Student: The target is an SMI1/KNR4 family protein from Streptomycetaceae.

Target sequence: MSRMPELPRLTEEDDLVRRLAAWAAETADDELAPVATSATLECAEEMFGLPLLPLLRRLYEEIADGGFGPGYGLTPLFHAGFGAVDGYPARIRSRSGGQPWWPRGVLPVLHWGGGRHAAVDCTSPRGSVLYYAPGVGQTGAADTWIVESESLAEWLESWMHGTRWQRKPGCHSRTPDGPILWDALSSRLGSAD

Starting minibinder: MLEIELGDYTVYGAPGYNKNVYPLRAEDKDGDAFEFASEVKEEMKGMSEEDIVKKLAEEYLNQ

Predicted complex (target, then binder):
Amino acid sequence: MSRMPELPRLTEEDDLVRRLAAWAAETADDELAPVATSATLECAEEMFGLPLLPLLRRLYEEIADGGFGPGYGLTPLFHAGFGAVDGYPARIRSRSGGQPWWPRGVLPVLHWGGGRHAAVDCTSPRGSVLYYAPGVGQTGAADTWIVESESLAEWLESWMHGTRWQRKPGCHSRTPDGPILWDALSSRLGSAD
Amino acid sequence: MLEIELGDYTVYGAPGYNKNVYPLRAEDKDGDAFEFASEVKEEMKGMSEEDIVKKLAEEYLNQ
């Protein structure tokens, strides 16, 4: 009798994704969207020009291609040019006063309403979550980028635990002196040639 | 993607991935662009998608 192979040990990330999937299924008003296919994810990473942050990729691949989470829900990868990824080329090309204003390696992953976004820095070690909150018709103001969390996993945990139900977006990393501005913006603007 | 002209803006929009929300983008004459998302209100149900985009953009841009 051959031994059964050892099952991989569940990581804290595996447990998080499983709990998020259950939470998404319980709280959805409608059926969740199908998960993104491997082909869709490959196209997304080609268009983005970078790998998606690993945990962010798992949300799309294992739970749903958008439609769950806080705010208006996670943005699908592709949606008629408005998705998290298929809007990225236009964002990178866009200008304010002739200057680029959308940071390289950052994807907006959901809307809070109006022009306010949660965004993920896919080049950060743990998936920094940013709160981008421009004024109406405003483009590219550096002081509108706030660090919500340095970890996508921790940010998602805080929303599932219910502590976020009593707080507004952009309040997660507040100090007594106010929100923490994202200081990497200037290094991410402009051509990466 | 729907495209309309609204004053000095070109506005793009699409029906939302969320039934109640439309994503939109507006570009001004200088080429400056910004994205937003707006809820479709009860009074807008039954309107064409083009008219919804126009109305949501008017409401956002006139704040």

All structures and binding effects here are computed predictions, not measurements.

What is your best estimate of whether Lys19Thr/Tyr60His strengthens, weakens or preserves binding?

Tutor: Weakens it greatly, by this estimate. Binder loop residue Lys19 loses its salt bridge to target Asp30, and helix residue 60 stops resting against target Gly114 and Val136. Neither new side chain finds a steady partner, so either could be responsible. The starting design remains our reference, the best so far.

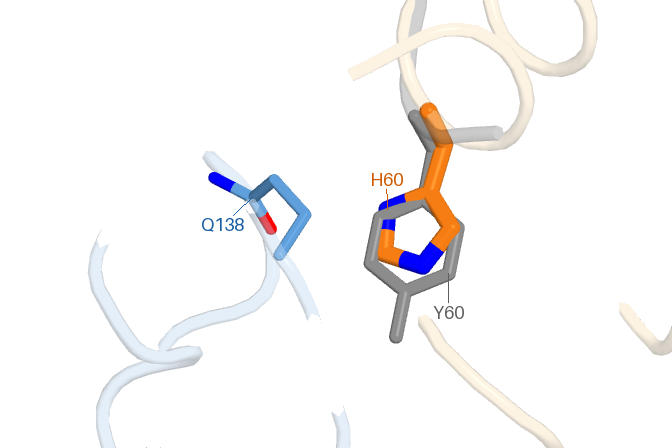
Tyr60His near target Gln138, with the old binder laid onto the new pose, the old side chain gray, the new one orange and the target blue. The close-ups each come from a single predicted structure, whose polar contacts are dashed; only those that persist from model to model count as bonds in the text.

Student: Does Tyr12Phe/Tyr17Leu strengthen or weaken the complex?

Tutor: Neither, as predicted, so the reference stays. Binder position 12 only grazes target Phe82 either way. In the binder's loop, Leu17 keeps target Pro76 and trades Thr75 and His79 for the target's Ala33 and Gly66, suggesting that another hydrophobic side chain can serve here.

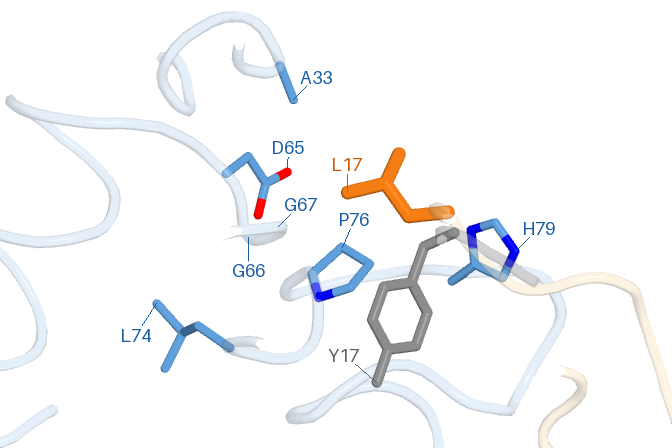
Tyr17Leu among target Ala33, Gly66, Pro76 and His79.

Student: Could you check whether Tyr17Glu/Asn18Lys/Asp32Leu/Phe36His gives the target a stronger partner?

Tutor: No, a far weaker one in the prediction. Binder Glu17 retains only Pro76 of the tyrosine's target contacts, the pose shifts, and binder Ala37 loses its backbone hydrogen bond to target Gly114. A carboxylate may suit the ring's site poorly, but four replacements share the result.

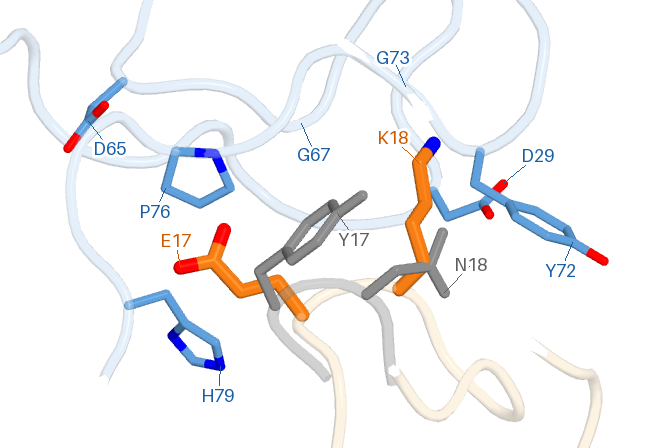
Tyr17Glu/Asn18Lys beside target Tyr72, Pro76 and His79.

Student: How do you estimate Pro23Leu/Asp32Asn affects binding?

Tutor: It strengthens it, by this estimate, and this mutant becomes the reference. On the binder's third strand, Leu23 keeps target Phe82 and also reaches His111. On the fourth, Asp32 lay against target Ser96, whereas Asn32 meets target Arg95 and hydrogen-bonds to the backbone of Gly97 and Gly98. Leucine's longer reach and the amide's ability to donate hydrogen bonds may both help.

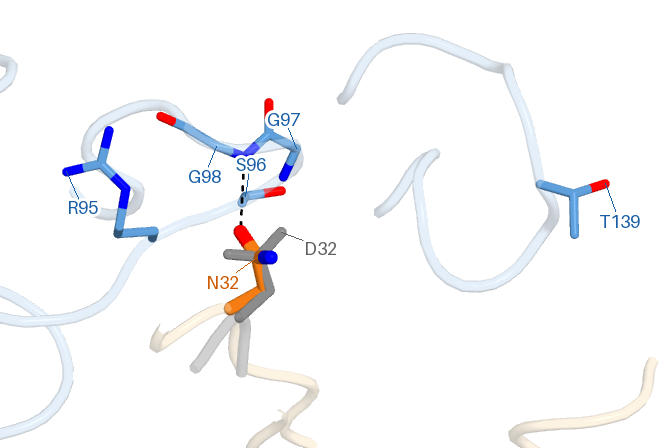
Asp32Asn beside target Arg95, Ser96, Gly97 and Gly98.

Student: Does Lys19Leu/Arg25Met/Ala33Gln/Phe34Met strengthen or weaken that complex?

Tutor: Weakens it sharply, in the model. Binder Arg25 touched target Phe82 and Ala90 and hydrogen-bonded to Ser94; methionine keeps only Phe82. Binder residues 31 and 33 also lose their backbone bonds to target Arg95, so the fourth strand's hold on that target loop appears to loosen.

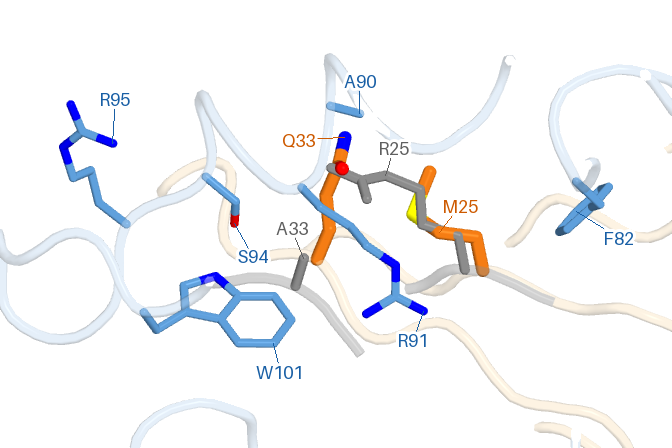
Arg25Met/Ala33Gln among target Phe82, Ser94, Arg95 and Trp101.

Student: Would Leu24Val/Tyr60Trp make a stronger partner than the reference?

Tutor: No, an equivalent one is predicted, and it is not kept. Binder Trp60 extends from target Gly114 to Gly115 and Pro134, while position 24 still just brushes target Phe82. Contacts lost elsewhere may offset the larger ring's gains.

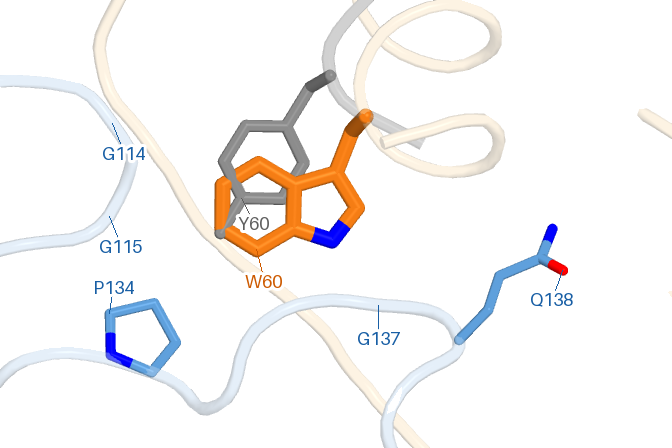
Tyr60Trp near target Gly114, Gly115 and Pro134.

Student: What is your estimate for Pro15Lys/Asn18Arg/Leu24Val/Glu39Asp?

Tutor: Stronger binding, by this estimate, and all four enter the reference. Binder Asn18 bonded to the backbone of target Tyr72; Arg18 lies against that residue and bonds to the target backbone at Gly67, Gly69 and Gly71, as suits a group with several hydrogen-bond donors. Binder Asp39 adds a backbone bond to target Tyr72, while positions 15 and 24 keep their contacts. No single replacement can claim the gain.

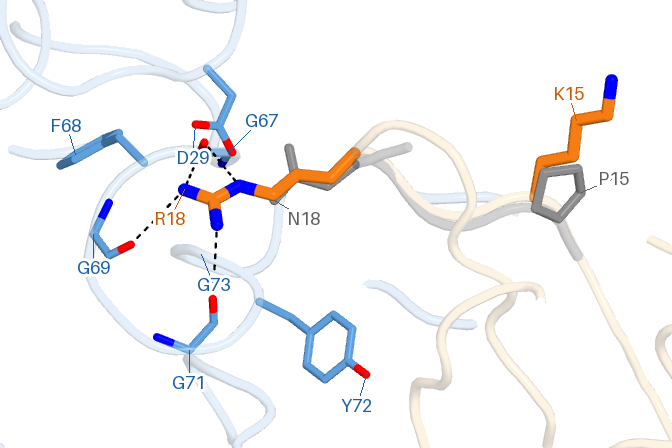
Asn18Arg/Pro15Lys with target Gly67, Gly69, Gly71 and Tyr72.

Student: Does Tyr17Glu/Arg25Val strengthen or weaken the complex?

Tutor: Weakens it severely in the prediction, which yields no reliable pose. In the reference, binder Tyr17 nestles among target Gly67, Gly73, Leu74, Thr75, Pro76 and His79, hydrogen-bonding to Gly73 and Thr75, while binder Arg25 leans on target Phe82. Both mutants with Glu17 fare badly, which casts suspicion on that charge without isolating it.

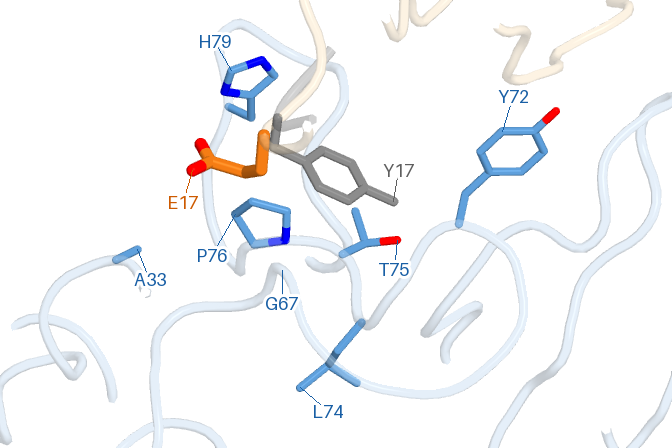
Tyr17Glu with target Leu74, Thr75, Pro76 and His79.

Student: Could you check whether Arg18Gln/Lys19Pro makes a stronger partner?

Tutor: No, a comparable one, as modelled. Binder Gln18 still lies against target Tyr72 and bonds to its backbone and that of Gly67. Binder Pro19 gives up the salt bridge to target Asp30, so that bridge seems dispensable here.

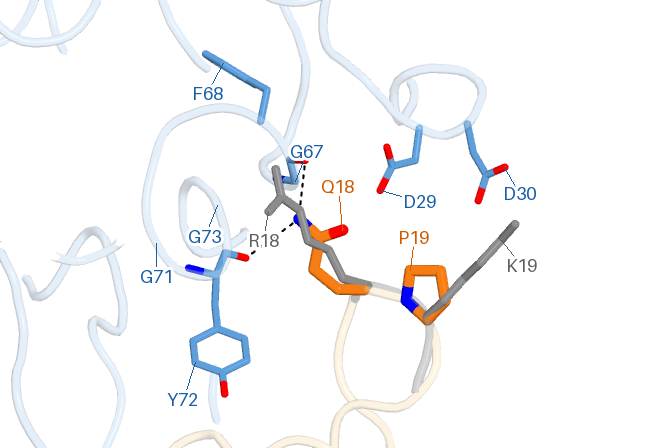
Arg18Gln/Lys19Pro near target Asp30, Gly67 and Tyr72.

Student: Would you expect Gly16Ala/Tyr60Lys to strengthen, weaken or preserve binding?

Tutor: Preserve it, by this estimate. Binder residue 16 stays at the fringe of target His79. Binder Lys60 exchanges ring packing on target Gly114 for a hydrogen bond to its backbone, so an aromatic residue looks optional there.

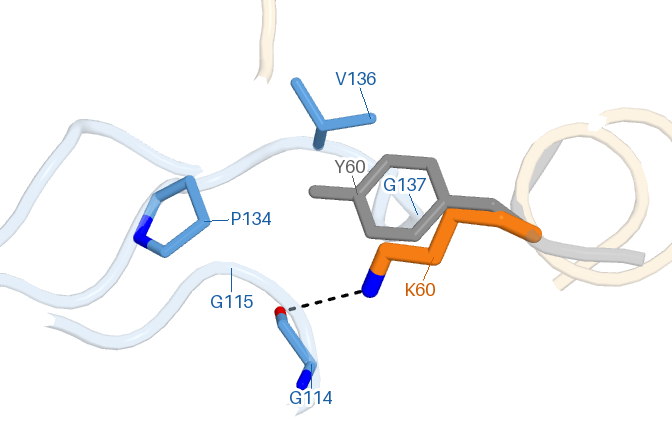
Tyr60Lys beside target Gly114, Gly115 and Val136.

Student: Does Val24Gln/Phe34Tyr/Tyr60Arg/Leu61Pro strengthen or weaken the complex?

Tutor: Weakens it greatly, by prediction, leaving no trustworthy pose to inspect. These binder positions had little contact beyond Tyr60 on target Gly114. Proline might disturb the helix, or glutamine the third strand, but the contacts do not explain the result.

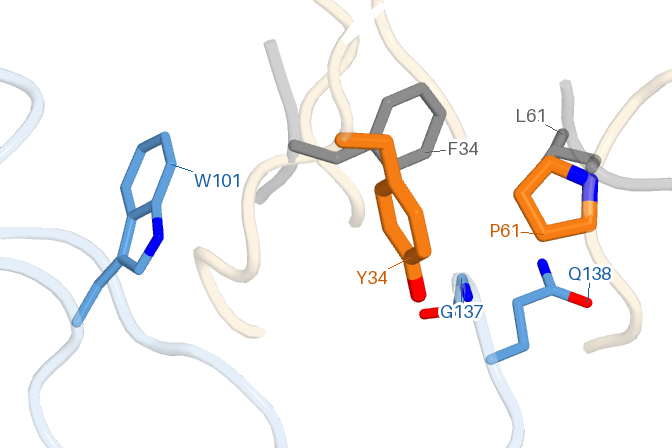
Phe34Tyr/Leu61Pro, with the mutant laid onto the reference pose, near target Trp101, Gly137 and Gln138.

Student: Does Met1Glu/Val24Thr/Glu35Leu/Asp39Gly give the target a stronger partner?

Tutor: No, a much weaker one is predicted. Leucine at binder position 35 cannot keep the salt bridge to target Arg91, and binder residues 1 and 35 both leave target Phe82. Binder Gly39 keeps its backbone bond to target Tyr72 but has no side chain to rest there. Any of these losses could matter.

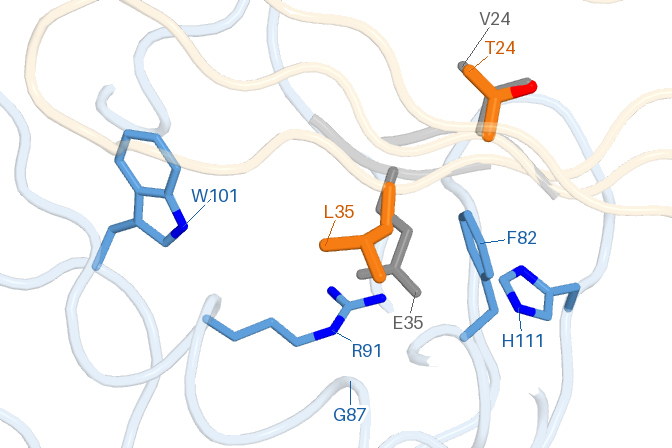
Glu35Leu/Val24Thr with target Phe82, Arg91 and Trp101.

Student: What is your best estimate for Arg18Met/Tyr60Phe?

Tutor: Binding is preserved, by this estimate. Binder Met18 lies along target Gly67 and Tyr72 without arginine's hydrogen bonds, and binder Phe60 touches target Gly114 and Val136. Those bonds may matter less than they appear to, or the added packing may compensate.

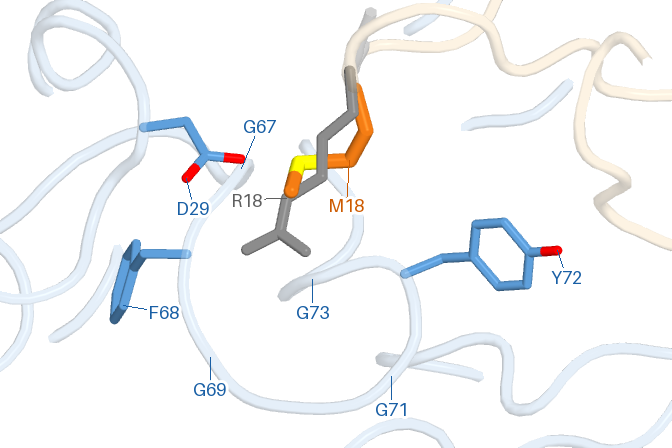
Arg18Met beside target Gly67, Gly69, Gly71 and Tyr72.

Student: Does Met1Val/Arg18Trp strengthen or weaken the complex?

Tutor: Weakens it, in the model. Binder Trp18 keeps target Tyr72 but loses the bonds to the glycines, and neighboring binder Tyr17 loses target Gly67 and Gly73. The rigid indole may fit this loop poorly, although binder residue 1 also moves from target Phe82 to Ala80.

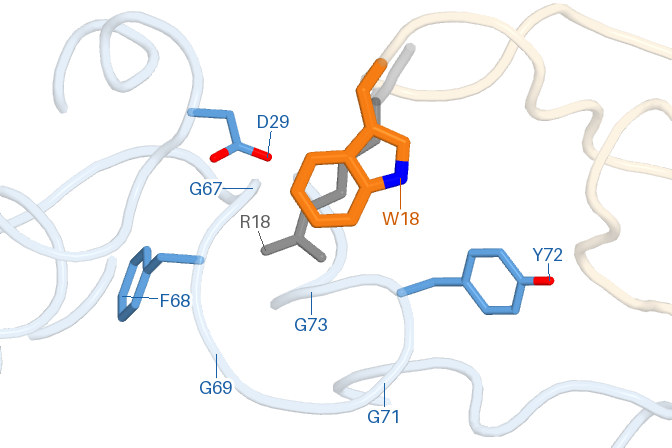
Arg18Trp beside target Gly67, Tyr72 and Gly73.

Student: Could you check whether Arg18Lys/Asp30Glu makes a stronger partner than the reference?

Tutor: No, an equivalent one, as computed. Binder Lys18 rests on target Gly67 and Tyr72 without the backbone bonds, again suggesting that a flexible chain suffices. The binder's loop residue 30 only skims target Arg95, before and after.

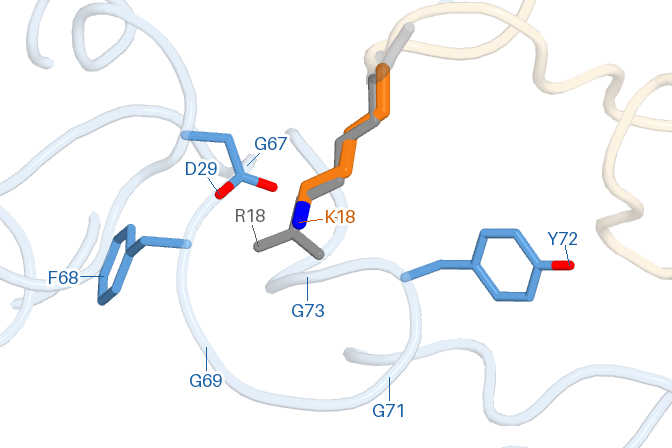
Arg18Lys near target Gly67, Gly71 and Tyr72.

Student: Would Leu23Phe/Val24Glu/Asp30Gly/Glu35Ala strengthen, weaken or preserve binding?

Tutor: Weaken it greatly, by this estimate. Binder Phe23 adds target Thr75 and His111 to its contacts, but binder Tyr17 loses its bond to Thr75 and its contact with target His79, perhaps through crowding. Binder Ala35 also forfeits the salt bridge to target Arg91. Both mutants that replace Glu35 do poorly, though each carries other replacements.

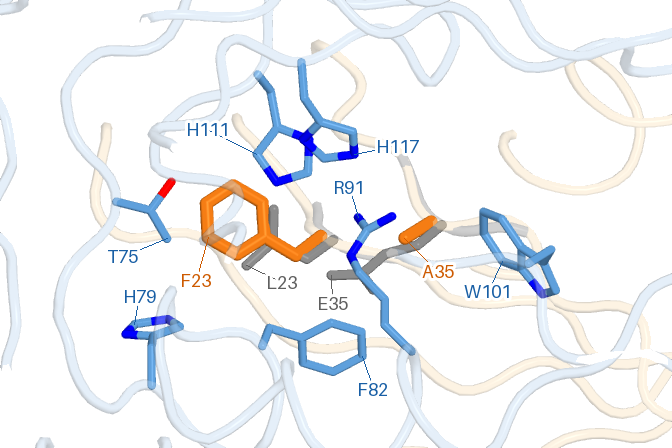
Leu23Phe/Glu35Ala among target Thr75, His79, Phe82, Arg91 and His111.

Student: Does Phe34Val/Ala37Met strengthen or weaken the complex?

Tutor: Neither, according to the prediction. Binder Phe34 only grazed target Trp101, so valine has little to lose. Further along that strand, Met37 meets target Tyr72 and His111 just as alanine did, with no evident benefit from its length.

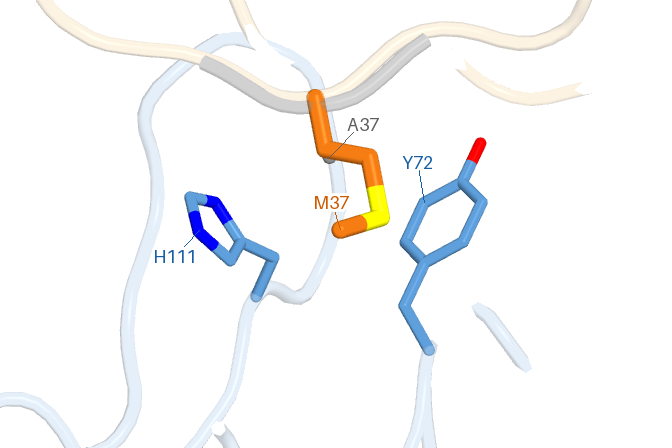
Ala37Met with target Tyr72 and His111.

Student: Would Arg18Met/Leu61Pro give the target a stronger partner?

Tutor: No, an equivalent one is expected. Binder Met18 touches target Gly67, and binder position 61 has no steady target contact either way. Since proline is tolerated here, it alone is unlikely to explain the earlier mutant that carried it.

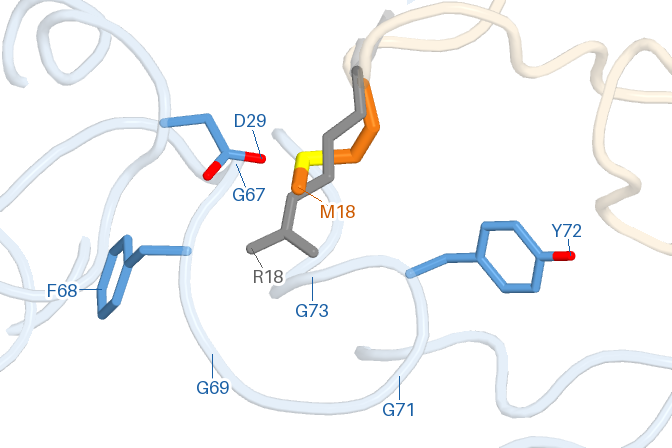
Arg18Met with target Gly67, Phe68 and Tyr72.

Student: Which design comes out best overall?

Tutor: The reference carrying Pro15Lys/Asn18Arg/Pro23Leu/Leu24Val/Asp32Asn/Glu39Asp. It is predicted to bind better than the start, and its interface is modelled with confidence.

Final sequence: MLEIELGDYTVYGAKGYRKNVYLVRAEDKDGNAFEFASDVKEEMKGMSEEDIVKKLAEEYLNQ

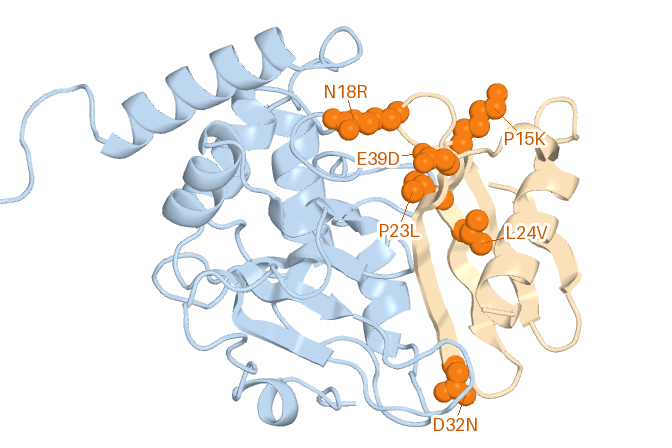
The final complex, with the target pale blue, the binder pale orange and side chains that differ from the start as orange spheres.

Student: What does this target want from a binder?

Tutor: The predictions favor a binder loop fitted against the target's stretch from Gly67 to His79. Binder position 17 does well with tyrosine or leucine, and 18 with a long, flexible side chain: arginine makes the richest hydrogen bonds, but mutants with glutamine, methionine or lysine fare similarly.

On the binder's strands, they favor Leu23 and Arg25 against target Phe82, Asn32 bonding to the backbone of target Gly97 and Gly98, Ala33 pairing with the backbone of target Arg95, Glu35 opposite target Arg91, and Asp39 beside target Tyr72. Binder position 60 is more permissive, accepting tyrosine, phenylalanine, tryptophan or lysine.

They argue against glutamate at binder position 17, tryptophan at 18, and removing Arg25 or Glu35. Because every mutant combines replacements, each of these preferences remains an inference.